# Side-chain changes in a minibinder against a DUF309 protein

A tryptophan set among arginines and lysines marks one side of a largely helical site on the DUF309 domain-containing protein from *Bellilinea caldifistulae*. A 94-residue minibinder faced this site, mainly through its second helix. All structures and binding effects described here were computed, and none was measured at the bench.

Target sequence: MEQSRYGKLHPQAGIGIELFNKGEYFEAHEALELAWREEPGPVREFYRGILQIGVAYHHILNGNYRGAVKMFNRAKKWLAAYPAFYRGVNLAQLKDDALQAEKRLIELGMENIHQFERDLLKPILLEGTPE

Starting binder sequence: SLEEFKGKLSDEEREFFKEMLEEAREMRKKLEEGKKISKKEWDDYHDQVDTRLDMRAELNGEEIEDFLKKLDEKEDDPEAYVEAQIDFFEKALQ

Every change was made in the binder, and each mutant was built on and compared with the best design so far, called the current lead.

## Along the second helix

The first mutant changed arginine 56 to glutamate, replacing a side chain that lay against target Phe26 and formed a salt bridge with target Glu30. Predicted affinity fell. The binder could not be placed reliably, perhaps because an attraction to Glu30 had become a repulsion.

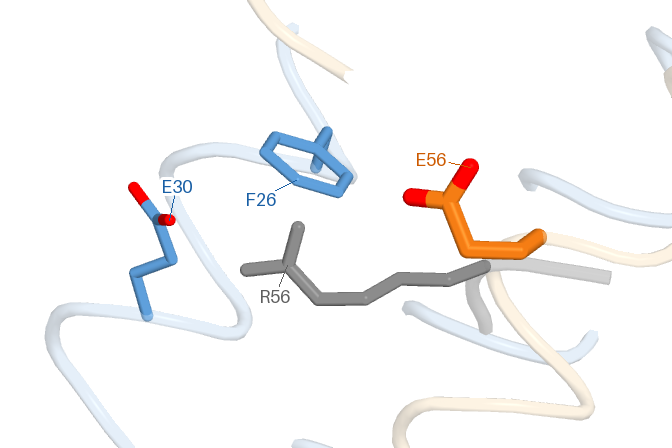
Arginine 56 to glutamate near target Phe26 and Glu30, with the old side chain gray, the new one orange and target residues blue. These views use one predicted model apiece and draw its polar contacts as dashes; only those that persist from model to model count as bonds in the text.

Next came aspartate 44 to arginine. The aspartate paired with target Arg48 but also sat near the like-charged target Glu45. Predicted affinity dropped, and the binding geometry was uncertain. The attraction to Arg48 probably mattered more than the repulsion from Glu45.

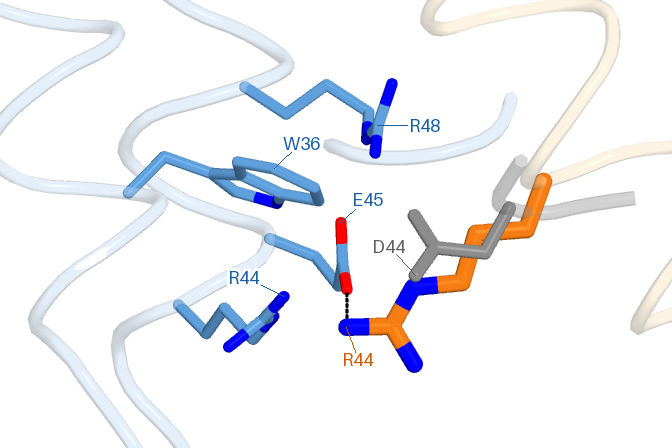
Aspartate 44 to arginine, with target Trp36, Arg44, Glu45 and Arg48.

One mutant combined aspartate 50 to tyrosine with methionine 55 to leucine. Asp50 had formed salt bridges with target Lys70 and Arg74, while Met55 rested against target Phe26, His29, Val55 and His58. Predicted affinity fell sharply, and no dependable arrangement emerged. Lost charge pairing or a poorer fit of the branched leucine could each have been responsible.

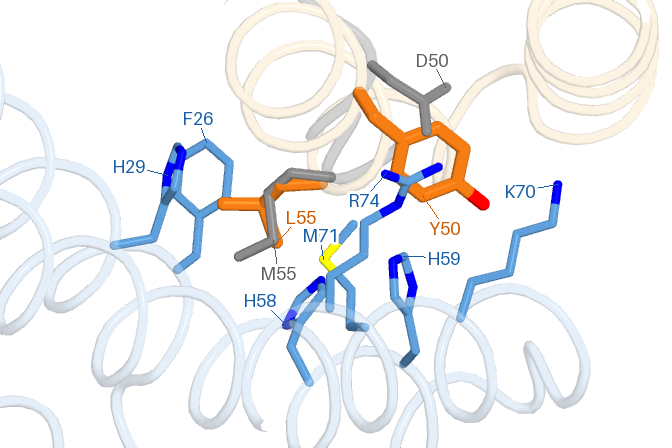
Aspartate 50 to tyrosine and methionine 55 to leucine, with target residues including Phe26, His29, Lys70 and Arg74.

Aspartate 47 to glutamate was paired with threonine 51 to isoleucine. Asp47 had salt bridges to target Arg48 and Arg74 and hydrogen bonds to target Gln52 and Trp78; Thr51 hydrogen-bonded to that same glutamine and touched target Met71. Predicted affinity rose, and this mutant became the current lead.

Glu47 kept the hydrogen bonds and the bridge to target Arg48, reached target Lys77, and now lay against Arg74 and Trp78. Ile51 gave up its hydrogen bond but stayed on target Met71. Longer reach and a more hydrophobic contact may have outweighed salt bridges lost by binder Arg52 and Asp54, although the two changes could not be credited separately.

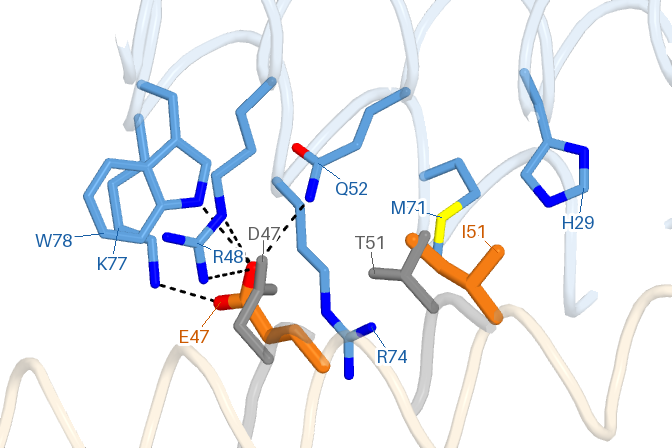
Aspartate 47 to glutamate and threonine 51 to isoleucine, with target residues including Arg48, Gln52, Met71, Lys77 and Trp78.

## Around the margins

In the first helix, glutamate 23 to isoleucine replaced a residue that had paired with target Arg37 at the start but had no stable partner in the current lead. Predicted affinity declined. The binder's placement was unreliable, and the contacts offered no explanation.

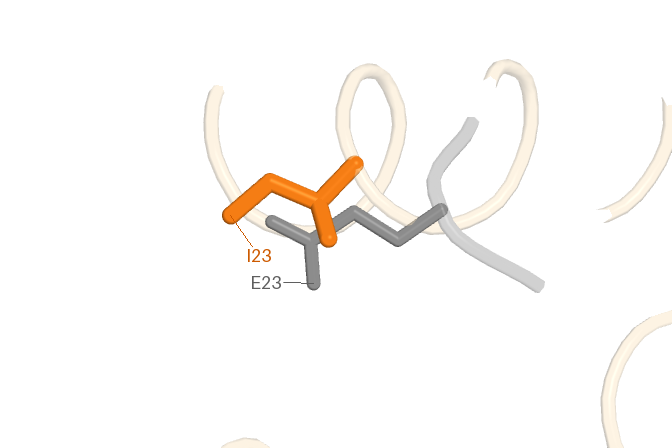
Glutamate 23 to isoleucine, with no target residue near enough to draw.

Histidine 46 to glutamine altered a second-helix residue that only grazed target Arg74. The result was a fall in predicted affinity. Gln46 made no lasting contact, the binder shifted, and its Asp43 lost links to target Arg48 and Lys77. The histidine may have helped position the helix.

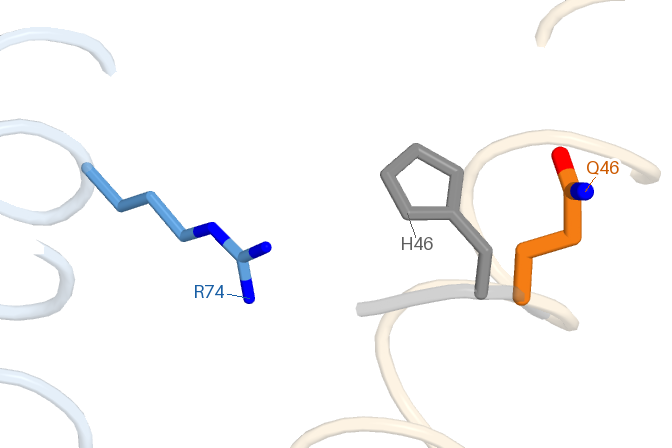
Histidine 46 to glutamine beside target Arg74.

Aspartate 54 to glycine removed a side chain that touched target His59 and hydrogen-bonded to target Asn64. Predicted affinity rose substantially, making this the current lead. Gly54 merely brushed His59, but in the binder's third helix Glu65 gained a hydrogen bond to target Asn64 and Asp72 a salt bridge to target Arg66. Removing the aspartate may have relieved crowding and let that helix engage.

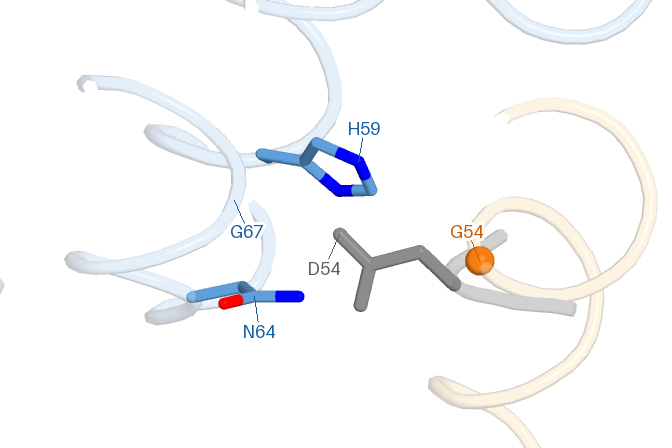
Aspartate 54 to glycine, with target His59, Asn64 and Gly67.

## The basic patch around target Trp78

Glutamate 47 to tryptophan was tested with aspartate 72 to glutamine. Glu47 had linked target Arg48, Gln52, Lys77 and Trp78, and Asp72 had paired with target Arg66 and Lys70. Predicted affinity went down. Trp47 leaned on target Trp36, Arg48 and Leu51, while Gln72 found no regular partner. The new packing apparently could not offset the lost charges, though neither change was isolated.

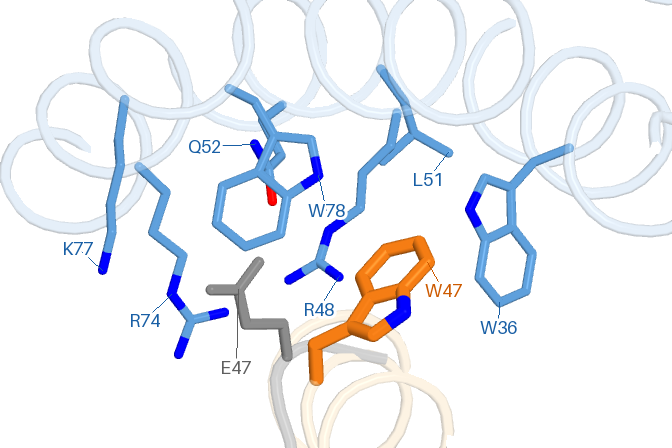
Glutamate 47 to tryptophan, with target residues including Trp36, Arg48, Leu51 and Trp78.

Glutamate 47 to alanine cut the same side chain back to a methyl group. A large fall in predicted affinity followed. Ala47 touched only target Trp36, and binder Asp43 lost its backbone hydrogen bond with target Arg48, suggesting that the glutamate also steadied neighboring contacts.

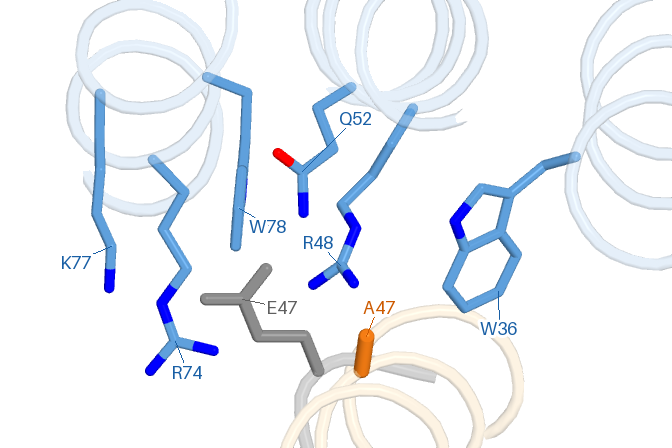
Glutamate 47 to alanine, with target residues including Trp36, Arg48, Lys77 and Trp78.

Another mutant joined aspartate 44 to serine with glutamate 47 to serine. In the current lead, Asp44 touched target Trp36 and paired with target Arg44 and Arg48, adjoining the Glu47 network. Predicted affinity dropped steeply. Ser44 made a backbone hydrogen bond with Arg48, and Ser47 scarcely reached the glutamate's former partners. Together, the short, neutral side chains probably left the basic patch poorly compensated.

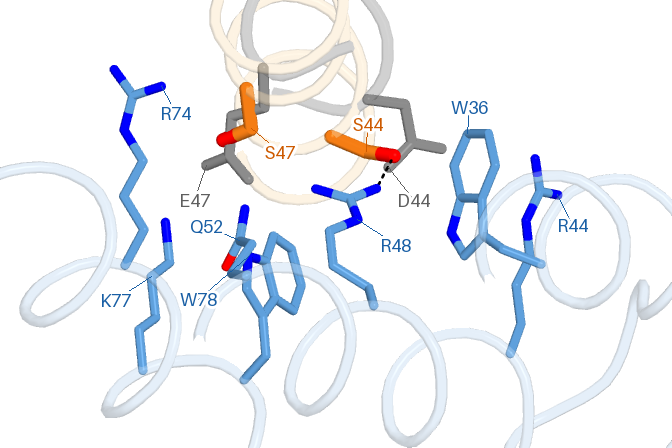
Aspartate 44 to serine and glutamate 47 to serine, with target residues including Arg44, Arg48, Lys77 and Trp78.

Glutamate 47 to threonine put a branched hydroxyl side chain in place of the carboxylate bridging target Arg48 and Lys77. Predicted affinity was lower. Thr47 held only a hydrogen bond to Arg48, evidently an incomplete substitute.

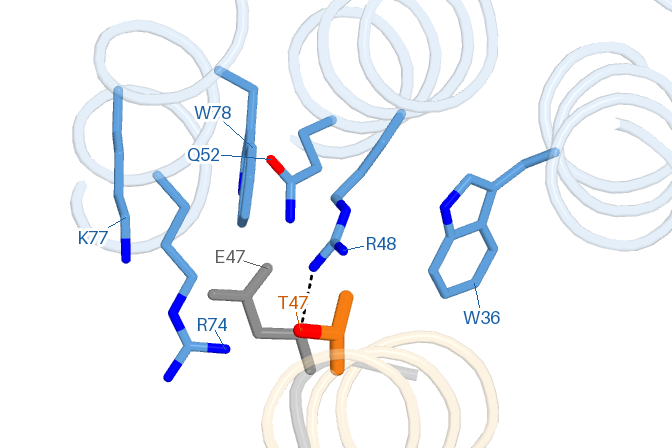
Glutamate 47 to threonine, with target residues including Arg48, Gln52, Lys77 and Trp78.

Glutamate 47 to isoleucine exchanged those charged contacts for a hydrocarbon side chain. This reduced predicted affinity. Ile47 lay against target Arg74, which may have preserved some packing, but it could form neither salt bridges nor side-chain hydrogen bonds.

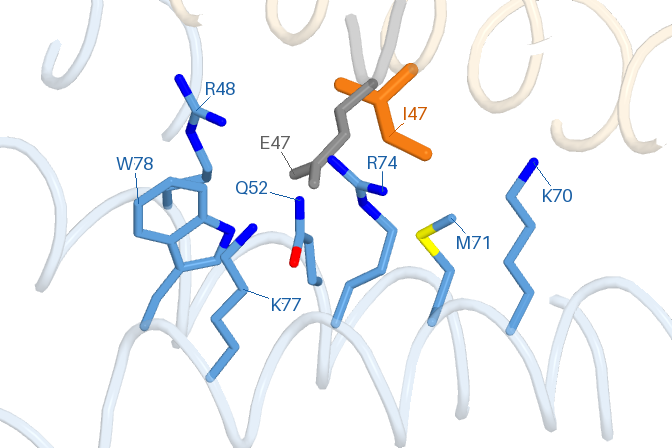
Glutamate 47 to isoleucine, with target residues including Arg48, Arg74 and Trp78.

Glutamate 47 to arginine reversed the charge facing target Arg48, Arg74 and Lys77. Predicted affinity fell a long way, and the complex had no trustworthy geometry. Repulsion from these basic residues was the likely cause.

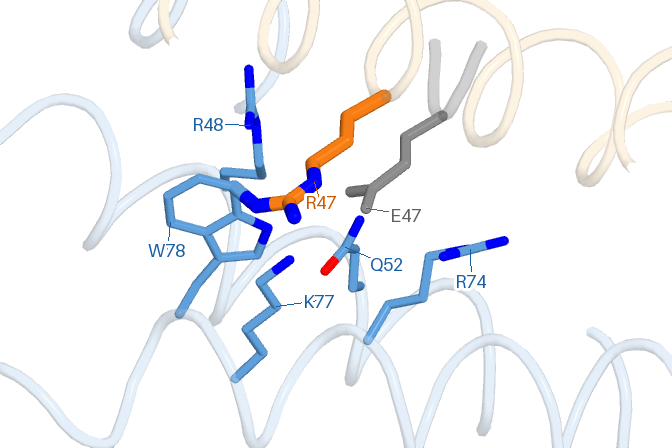
Glutamate 47 to arginine, with target Arg48, Gln52, Arg74, Lys77 and Trp78.

## Packing surfaces and their edges

Methionine 55 to glutamine altered the side chain nestled among target Phe26, His29, Val55 and His58. The loss in predicted affinity was large, and the binder's position was uncertain. Glutamine is similar in length, so its polar amide probably suited this partly hydrophobic pocket poorly. The earlier leucine mutant, though confounded by a second change, was also consistent with a preference for methionine.

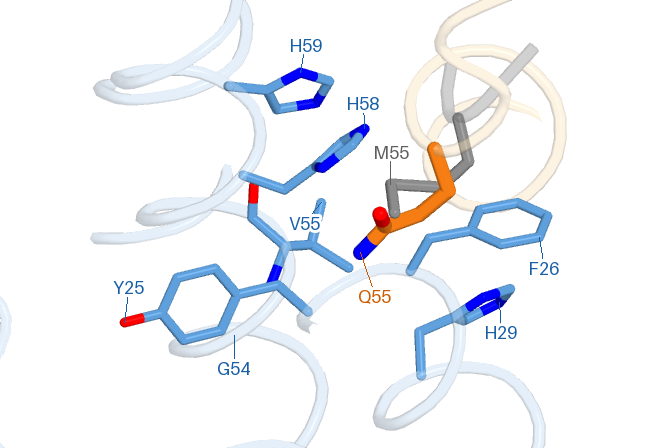
Methionine 55 to glutamine, with target residues including Phe26, His29, Val55 and His58.

In the third helix, lysine 69 to phenylalanine replaced a residue lying against target Arg66. Predicted affinity was essentially unchanged, and the current lead stayed. Phe69 made the same contact, which seemed not to depend on charge.

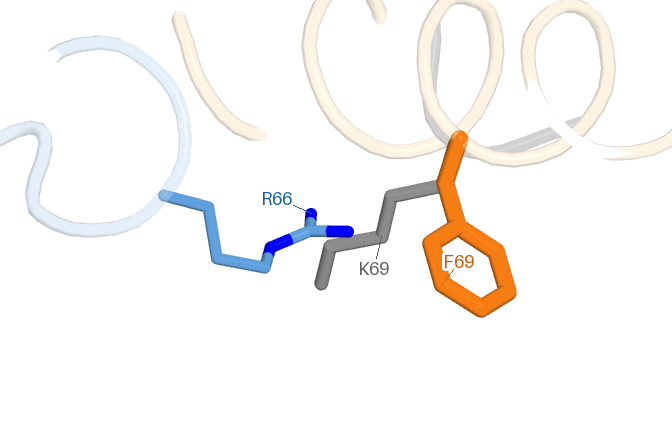
Lysine 69 to phenylalanine beside target Arg66.

Glutamine 48 to methionine replaced a side chain that hydrogen-bonded to target Glu33. Predicted affinity increased, and the mutant took over as the current lead. Met48 settled against target Glu33, Trp36 and Leu51. Covering this largely nonpolar surface was probably worth more than the hydrogen bond.

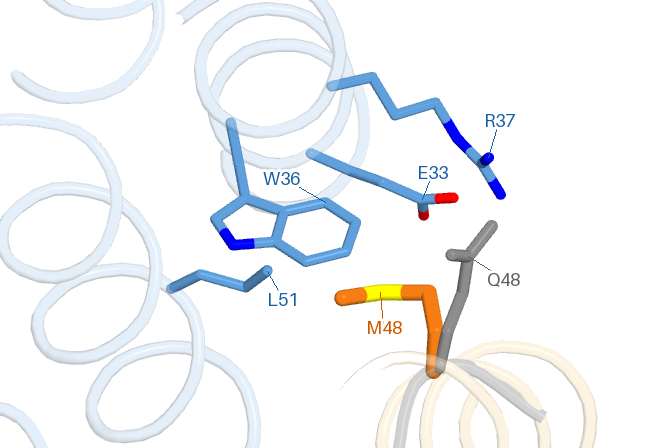
Glutamine 48 to methionine, with target Glu33, Trp36, Arg37 and Leu51.

Leucine 59 to lysine changed a residue that had touched target Phe26 at the start but no longer made consistent contact. Predicted affinity held about level, so the change was not kept. Lys59 also found no steady partner, as expected for a peripheral position.

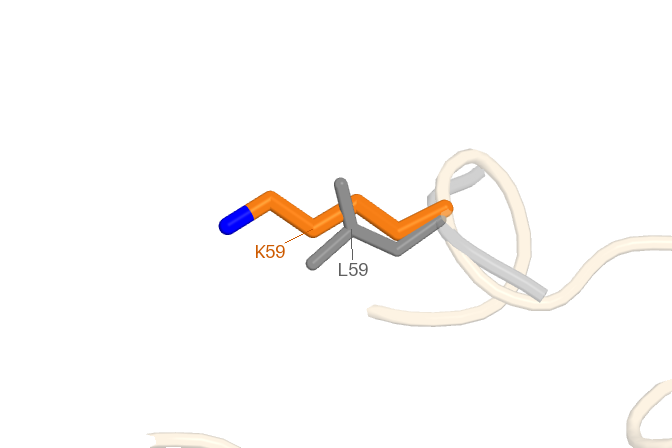
Leucine 59 to lysine, with no target residue near enough to draw.

## What the target wants from a binder

The best design carried aspartate 47 to glutamate, glutamine 48 to methionine, threonine 51 to isoleucine and aspartate 54 to glycine. Its predicted affinity was far above that of the starting binder, and its interface was modelled with confidence.

Final binder sequence: SLEEFKGKLSDEEREFFKEMLEEAREMRKKLEEGKKISKKEWDDYHEMVDIRLGMRAELNGEEIEDFLKKLDEKEDDPEAYVEAQIDFFEKALQ

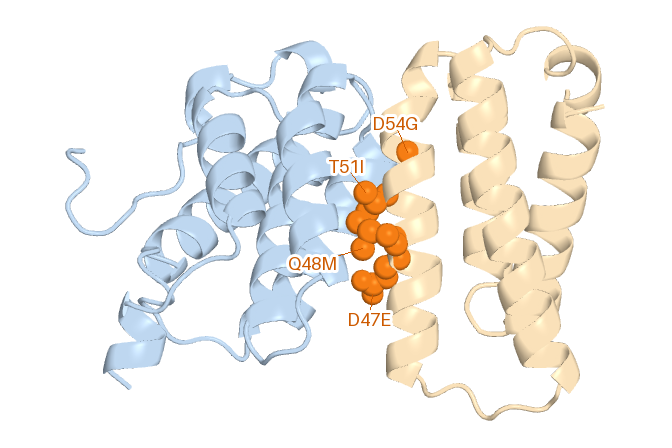
The final complex, with the target pale blue, the binder pale orange and side chains that differ from the start as orange spheres.

The predictions favored acidic side chains opposite the target's basic patch, above all binder Glu47, whose charge and reach served target Arg48, Gln52, Lys77 and Trp78. Binder Asp43, Asp44, Asp50 and Asp72 added salt bridges, though their individual worth was less clear. Hydrophobic residues were favored alongside them: binder Met48 on target Trp36 and Leu51, binder Ile51 on target Leu51 and Met71, and binder Met55 between target Phe26 and His58. Glycine was preferred to aspartate at binder position 54, while positions 59 and 69 tolerated the changes tried.

The predictions argued against neutral or positive residues at binder position 47, a positive one at 44, a polar one at 55 and an acidic one at 56. They also favored keeping binder Glu23 and His46, although these residues barely met the target.